Mutating a nanobody against bacterial ribosomal protein uL22

The target, large ribosomal subunit protein uL22: MLSVARARFLRITPRKLRVVADLVRGRTVAQAIVILDHTPKHGSAVLKKILKSAQTSAQIKDPAAKPEELRIATLTVDGGPVLKRWMPRAHGRATPIIKRTAHAVVELEKESAPEPKARIAK

The starting binder, a 118-residue nanobody: QVQLVESGGGLVQAGGSLRLSCAASRSNFVLYDMGWYRQAPGKQRELVADIRHSGRTDYADSVKGRFTIARDNAKNTAYLQMNSLKPEDTAVYYCNADPLARGKDELWGQGTQVTVSS

Co-folded model of the target and the binder:
């Protein structure tokens, strides 16, 4: 592992974040950024920020590392604590609002060589 | 759904040139690694050339120096320039699009015939 980025208390549900995480898990950072840039979901911006943080940490350890050489080895999304909010109502009453949060972990490793395209296809 | 449409095949004499085109109908073309495969009668479909979303290219040994793959992301099109054609290059050429995102299926064109006469 070259670097790890952890993001806690993300203001997005784990389900919504997993939708975009599933698209990029196992890809290089370069591939993932292209995918996320063309995925119009809130989770895409959230995940892109986390990936760029992990890339920066990797480049501190290996300044020559390029995004196309950094593979997403681990991308996990877990449930975080819920946040309670109150919606004001008439007559001094308030209605509780539950806001789910998520935690994410990204581990990057340096990819030795790109996987070649299959030489024989059906 | 994205569809791939090949064009540019045909009959050509040995030593001649052809340019194949593969147009994607209406997708974010930048999300695909593109490739050309060919299949001669009685043989397996084999990779000829590929071009990654990054622009990186790779070629089968049998075509290096003669074929050039390119992509134009603004036109959603991949190209295969085939120079110094040989009778051994005779095959049906298929365009392939391999998605970057997980959980999506690769796409194939219908194929275009290339015939190189001696």
């Amino acid at each position: 592992m070259l670097s790890v980025a952890r993001a806690r208390f993300l203001r997005i549900t784990p389900r919504k974040l997993r939708v975009v995480a599933d698209l990029v898990r196992g890809r290089t950072v370069a591939q993932a950024i292209v995918i996320l840039d063309h995925t119009p979901k809130h989770g895409s911006a959230v995940l892109k920020k986390i990936l760029k943080s992990a890339q920066t940490s990797a480049q501190i350890k290996d300044p020559a590392a390029k995004p196309e050489e950094l593979r997403i080895a681990t991308l996990t999304v877990d449930g975080g604590p819920v946040l309670k909010r109150w919606m004001p109502r008439a007559h001094g009453r308030a209605t509780p609002i539950i806001k789910r949060t998520a935690h994410a972990v990204v581990e990057l490793e340096k990819e030795s060589a790109p996987e070649p395209k299959a030489r024989i296809a059906k | 759904q994205v569809q791939l449409v090949e064009s540019g095949g045909g009959l050509v004499q040995a030593g001649g040139s052809l340019r194949l085109s593969c147009a994607a109908s209406r997708s974010n073309f930048v999300l695909y690694d593109m490739g050309w495969y060919r299949q001669a009668p009685g043989k397996q479909r084999e990779l000829v050339a590929d071009i990654r979303h990054s622009g990186r290219t790779d070629y089968a040994d049998s075509v290096k120096g003669r074929f050039t793959i390119a992509r134009d992301n603004a036109k959603n099109t991949a190209y295969l320039q085939m120079n110094s054609l040989k009778p051994e290059d005779t095959a049906v050429y298929y365009c392939n699009a391999d998605p970057l995102a997980r959980g999506k299926d690769e796409l194939w064109g219908q194929g275009t015939q290339v015939t190189v006469s001696s």

The site had two parts. One was a helical surface of the target, including L23, A30, Q31, V34, I35 and H38, with R25 and R27 in an adjoining loop. The other was the target's C-terminal stretch from P114 to A121, including K117 and R119. The nanobody's three binding loops, CDR1 to CDR3, met both parts, while its framework lay along the C-terminal stretch.

All structures and binding effects here were computed, and none was measured. Each variant was built on and compared with the reference, the best design up to that point. Both chains are numbered sequentially, without an antibody numbering scheme, and mutations always refer to the binder.

1. L31→Y/H53→Y changed a CDR1 leucine lying against target V34, I35 and H38, and a CDR2 histidine touching target Q31. On assessment, the variant was predicted to underperform the reference, the starting design. It could not be placed reliably on the target. Either tyrosine might have crowded the helix, and the pair was discarded.

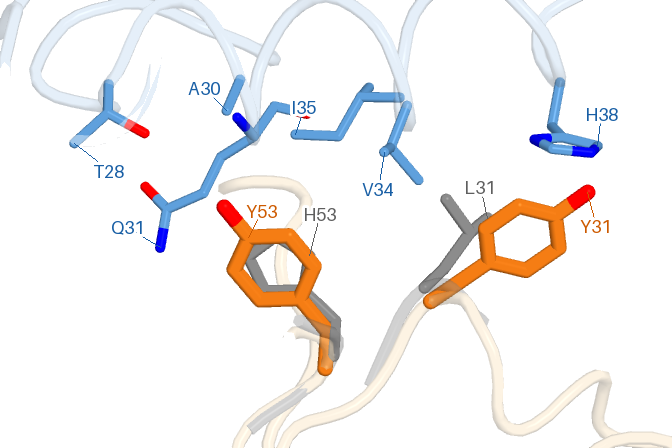
L31→Y/H53→Y near target Q31, V34, I35 and H38, with old side chains in gray, new ones in orange and target residues in blue. Dashes in these pictures mark polar contacts in a single prediction; a bond that most other predictions lack is treated as absent in the text.

2. M34→I/D105→E altered residues in CDR1 and CDR3 that had no consistent contact with the target. Judged against the reference, the pair conferred improved predicted binding, and both mutations were kept. Binder I34 only grazed target K117, E105 remained uninvolved, and binder R56 loosened its contact with target P114. These contacts did not explain the gain.

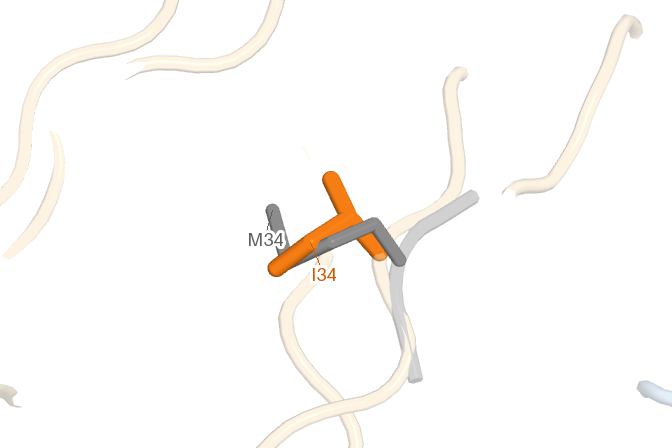
M34→I, with no target residue close enough to be drawn.

3. G35→D/L100→R replaced a CDR1 glycine that brushed target K117 and a CDR3 leucine that rested on target V34 and I35 while its backbone hydrogen-bonded to target R27. With these mutations, the modelled binder held the target far less firmly, and no dependable arrangement emerged. Arginine probably suited the nonpolar patch poorly, although aspartate in a space previously left by glycine could also have been costly.

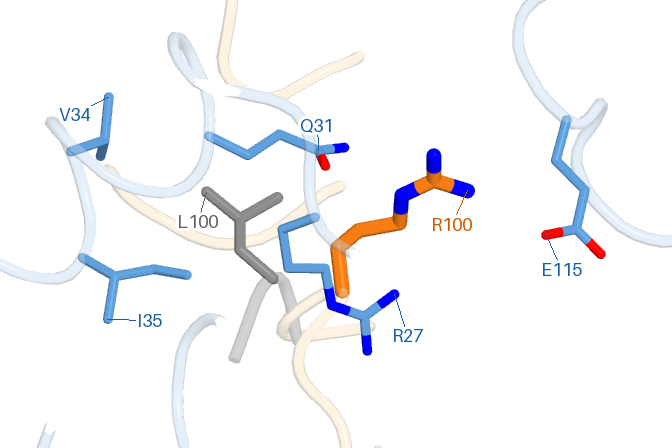
L100→R among target R27, Q31, V34 and I35, with the variant laid onto the earlier design's pose.

4. V30→A/R102→N shortened a CDR1 valine touching target H38 and neutralized a CDR3 arginine. That arginine lay against target L23 and the similarly charged R25, with a backbone hydrogen bond to L23. The variant was predicted to perform like the reference and was not adopted. N102 kept the L23 contacts and added hydrogen bonds to target R27 and the backbone of D22 and R25. However, binder A30 only skimmed the helix, and binder Y37, L47 and D50 lost their packing against target K117. Gains and losses may have cancelled.

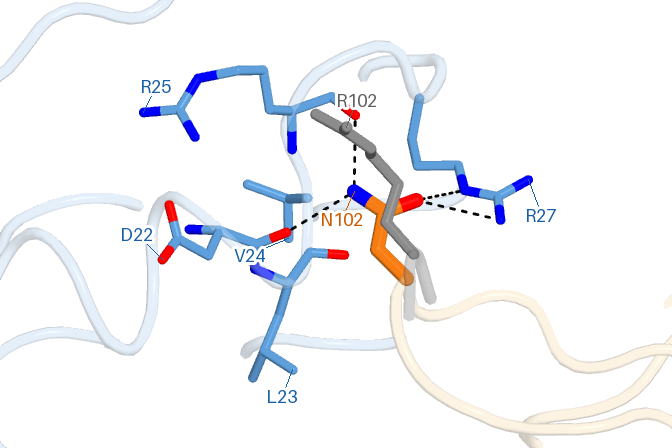
R102→N beside target D22, L23, R25 and R27.

5. L100→E/R102→D put acids in CDR3, where leucine had covered target V34 and I35 and arginine had met target L23 and R25. Relative to the reference, the pair conferred greatly diminished predicted binding and left the binder's position uncertain. The nearby target arginines might seem to invite acids, but burying a carboxylate against valine and isoleucine strips away its water without supplying a partner. This was a plausible cause, though D102 could have contributed.

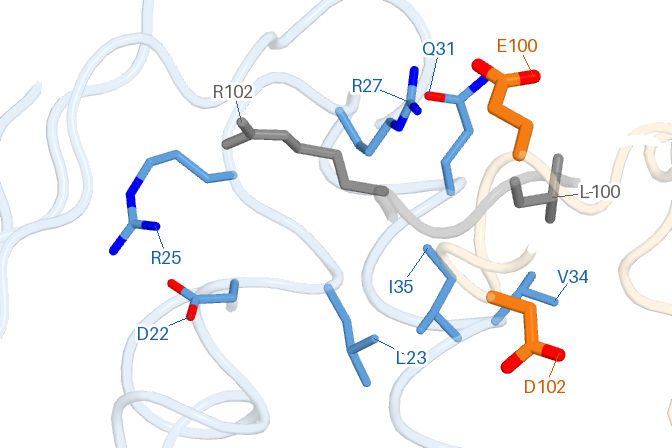
L100→E/R102→D near target L23, R25, R27, V34 and I35, with the variant laid onto the earlier design's pose.

6. H53→Y/D58→N changed the CDR2 histidine touching target Q31 and a CDR2 aspartate with no lasting contact. With this pair, the binder was predicted to hold the target more firmly, and the variant became the reference. Y53 spread over target A30, Q31 and V34 and hydrogen-bonded to the Q31 backbone, while N58 stayed out of contact. The broader ring and its hydroxyl offered the likeliest explanation, though they were not tested alone. In hindsight, L31→Y became the main suspect in variant 1.

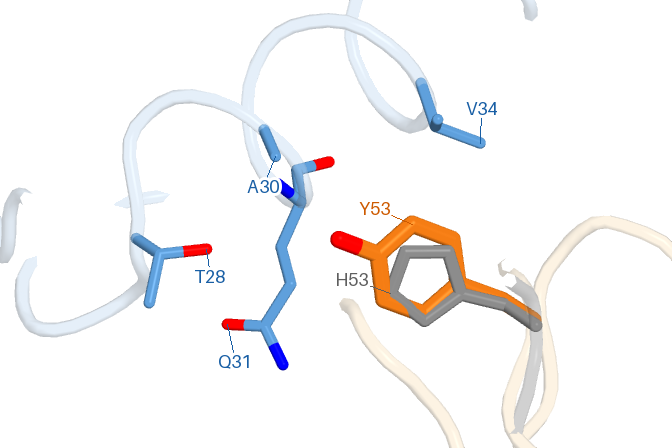
H53→Y against target A30, Q31 and V34.

7. L31→T/A101→S made two nonpolar residues more polar: the CDR1 leucine against target V34 and H38, and a CDR3 alanine against target L23 and I35. Assessment predicted that this variant would underperform the reference. T31 retained both neighbors, but S101 made only glancing contact with target L23, R27 and I35. Hydroxyl groups were probably a poor exchange for hydrocarbon on this largely nonpolar surface.

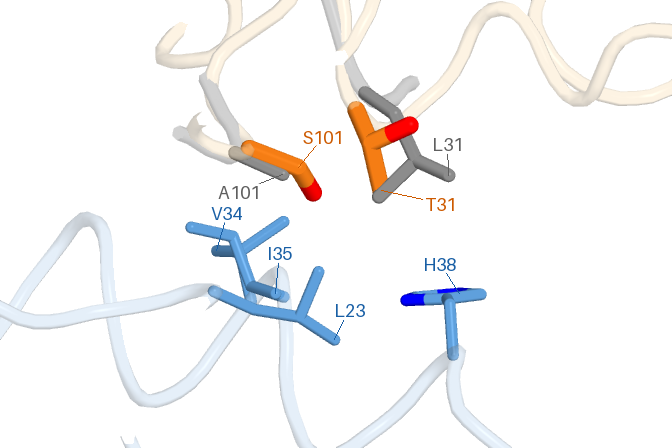
L31→T/A101→S near target L23, V34, I35 and H38.

8. R52→I/Y53→D replaced adjacent CDR2 residues. The arginine had hydrogen-bonded to the backbone of target E115, and the tyrosine had covered target A30, Q31 and V34. Against the reference, these mutations conferred much weaker predicted binding, with no trustworthy model of the complex. Isoleucine has no side-chain hydrogen-bond donor and aspartate no broad nonpolar face, so CDR2 probably lost its hold on both parts of the site.

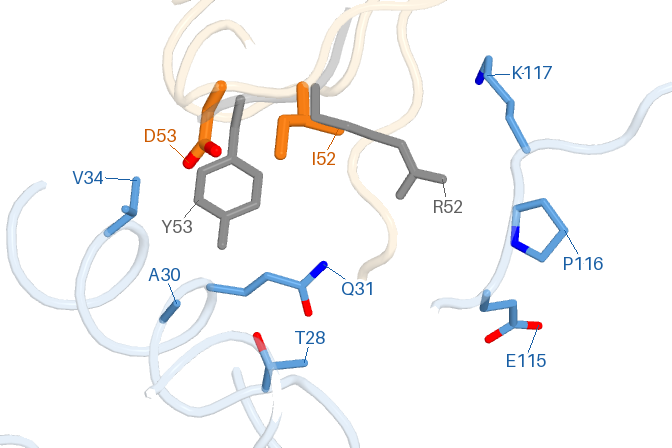
R52→I/Y53→D near target A30, Q31, V34 and E115, with the variant laid onto the earlier design's pose.

9. Y53→F/R102→E removed the hydroxyl from the tyrosine bonded to target Q31 and reversed the charge of the arginine lying against target L23 and R25. With both, the binder was expected to hold the target much less firmly. F53 covered the same residues but lost the hydrogen bond. E102 kept the L23 contacts and traded packing against target R25 for a salt bridge with target R27. The missing hydrogen bond or the acid could have been responsible; an attractive new charge pair did not rescue the variant.

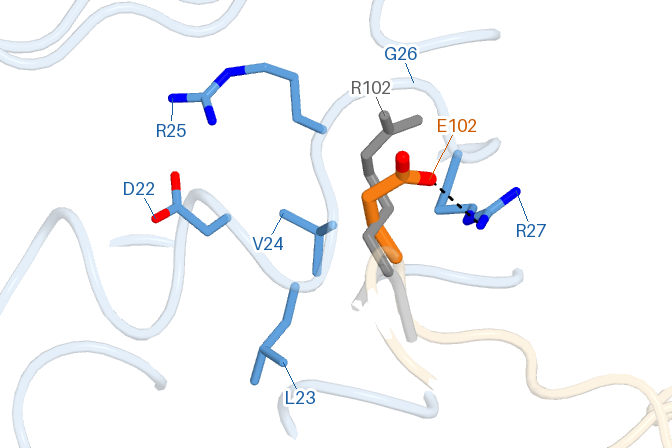
R102→E beside target L23, R25 and R27.

10. D33→E/R52→I lengthened a CDR1 aspartate that grazed target K117 and removed the arginine bonded to the target E115 backbone. The assessed variant fell far below the reference in predicted binding. E33 only brushed target Q31 and K117, I52 found no stable partner, and framework Y37 lost its packing against target A121. Together with variant 8, this suggested that R52 helped secure the C-terminal stretch, although it was never changed alone.

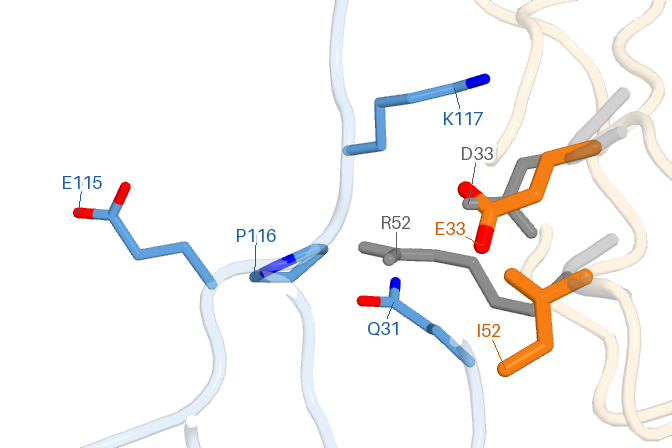
D33→E/R52→I near target Q31, E115, P116 and K117.

11. G35→W/L100→D put a large ring in place of the glycine near target K117 and an acid in place of the leucine on target V34 and I35. Compared with the reference, the pair conferred sharply reduced predicted binding, and the binder had no well-defined placement. Tryptophan may have been too bulky, and aspartate again brought charge to the nonpolar patch.

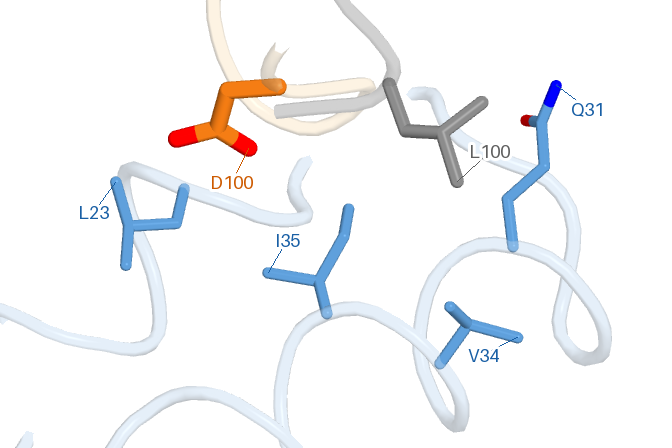
L100→D near target L23, Q31, V34 and I35, with the variant laid onto the earlier design's pose.

12. G35→V/R56→M changed the glycine that brushed target K117 and a CDR2 arginine in light contact with target P114. With these mutations, the modelled binder held the target more firmly, and both were carried forward. V35 packed against K117, and binder D33 now lay against that lysine and formed a salt bridge with it, although binder R52 also brought a like charge close. M56 still only grazed P114. Valine probably supported the lysine's hydrocarbon stem without the charge of aspartate or the bulk of tryptophan.

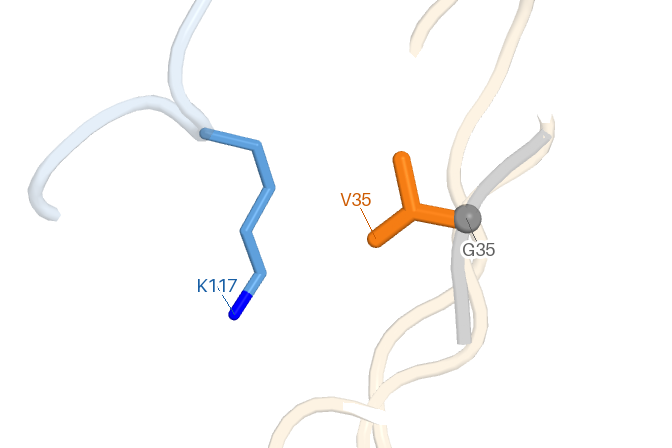
G35→V beside target K117.

13. M56→R/T57→A restored arginine at the position grazing target P114 and shortened a neighboring CDR2 threonine that made no regular contact. The variant was predicted to perform like the reference, which was retained. R56 touched P114 just as lightly, and A57 remained uninvolved. This indifference pointed to V35 as the likelier source of the preceding gain.

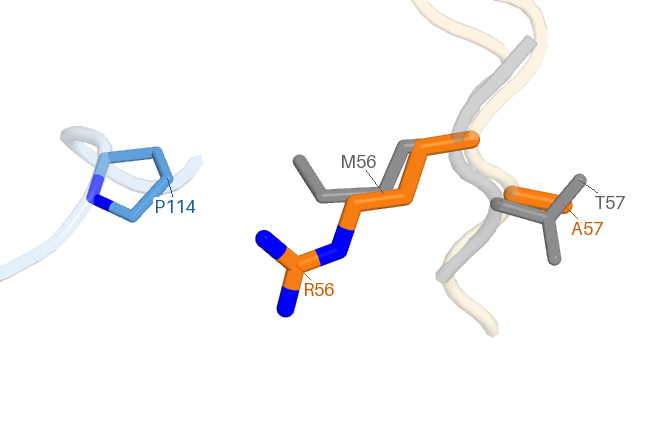
M56→R/T57→A near target P114.

14. D33→L/D50→E altered two aspartates around target K117: the one in CDR1 formed a salt bridge with it, and the one in CDR2 lay against it. Judged against the reference, the pair conferred far poorer predicted binding and gave no credible docked structure. Leucine could not pair with the lysine's charge, and the longer glutamate may have crowded its surroundings.

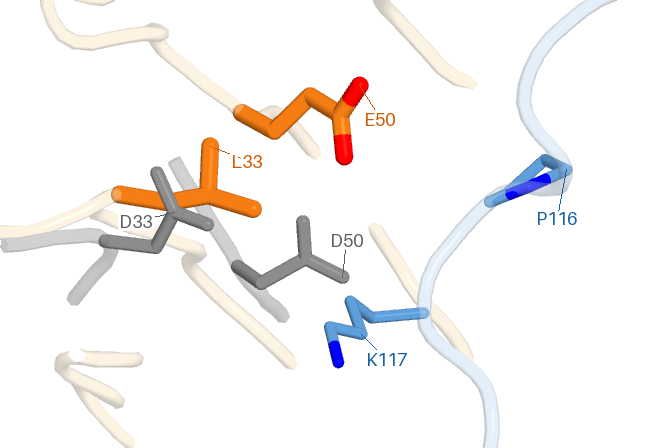
D33→L/D50→E near target P116 and K117.

15. V30→N/D98→Y replaced the valine touching target H38 and a CDR3 aspartate salt-bridged to target K117. With this pair, the binder was predicted to hold the target far less firmly. N30 still met H38, but Y98 lay against target R119. Binder D33 switched its salt bridge to R119, and both D33 and V35 lost their packing against K117. Removing D98 had probably dismantled the lysine's pocket, and R119 appeared to be a poor substitute.

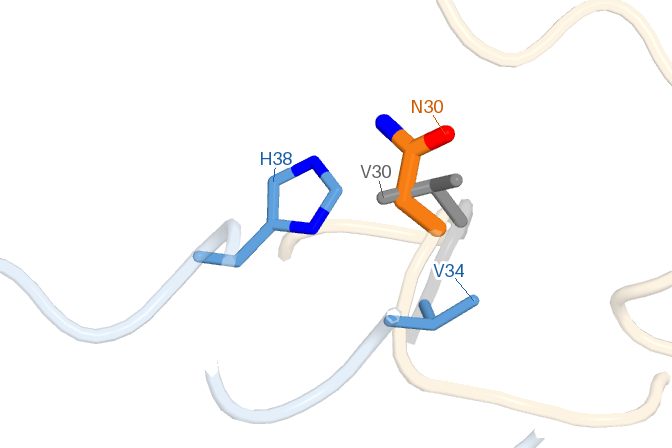
V30→N near target V34 and H38.

16. V30→I/L100→F enlarged the valine against target H38 and the leucine against target V34 and I35, keeping both nonpolar. On assessment, the variant was predicted to underperform the reference by a wide margin. I30 kept its contact, and F100 kept the leucine's contacts while also reaching target Q31. However, binder A101 lost target L23, and binder R102 lost its backbone hydrogen bond to L23 and its packing against target R25. The larger ring probably displaced the adjoining part of CDR3.

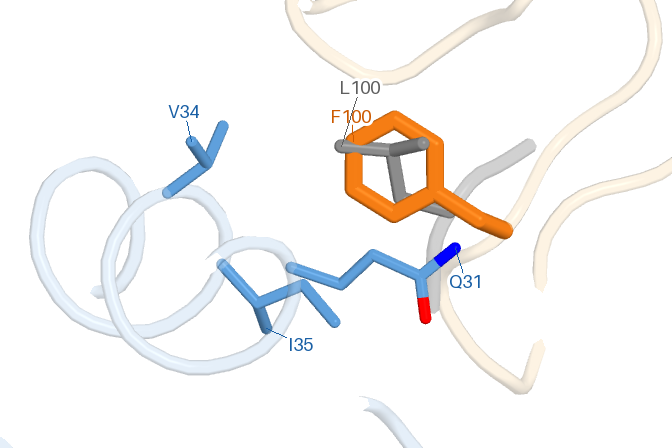
L100→F against target Q31, V34 and I35.

Variant 12 was the best design overall, carrying M34→I/G35→V/H53→Y/R56→M/D58→N/D105→E. Its predicted binding was far better than that of the starting nanobody, and its interface was modelled with confidence.

The final sequence: QVQLVESGGGLVQAGGSLRLSCAASRSNFVLYDIVWYRQAPGKQRELVADIRYSGMTNYADSVKGRFTIARDNAKNTAYLQMNSLKPEDTAVYYCNADPLARGKEELWGQGTQVTVSS

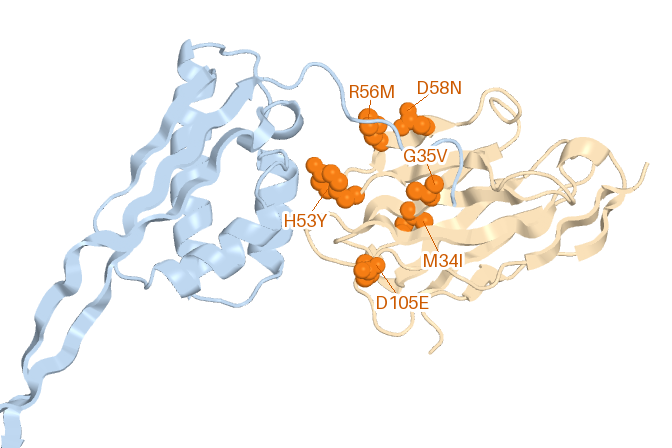
The whole final complex, with the target in pale blue, the binder in pale orange and side chains that differ from the start as orange spheres.

The predictions favored a binder that enclosed target K117, with aspartates at 33 and 98 pairing with its charge and V35 and D50 alongside. Binder R52 held the nearby E115 backbone, while framework Y37, Q44, R45, L47 and W108 secured target A118 to A121. On the helical surface, they favored tyrosine at 53 for both packing and hydrogen bonding, and modest nonpolar side chains at 30, 31, 100 and 101. Position 102 supplied a backbone bond to target L23 and accommodated arginine or asparagine, while 56 and 57 appeared tolerant.

Because mutations came in pairs, individual preferences remained inferences. The predictions argued against charge or an aromatic ring at 100, large rings at 31 or 35, hydroxyl-bearing residues at 31 and 101, acids at 102, and the loss of R52, the Y53 hydroxyl or either aspartate bridging to target K117.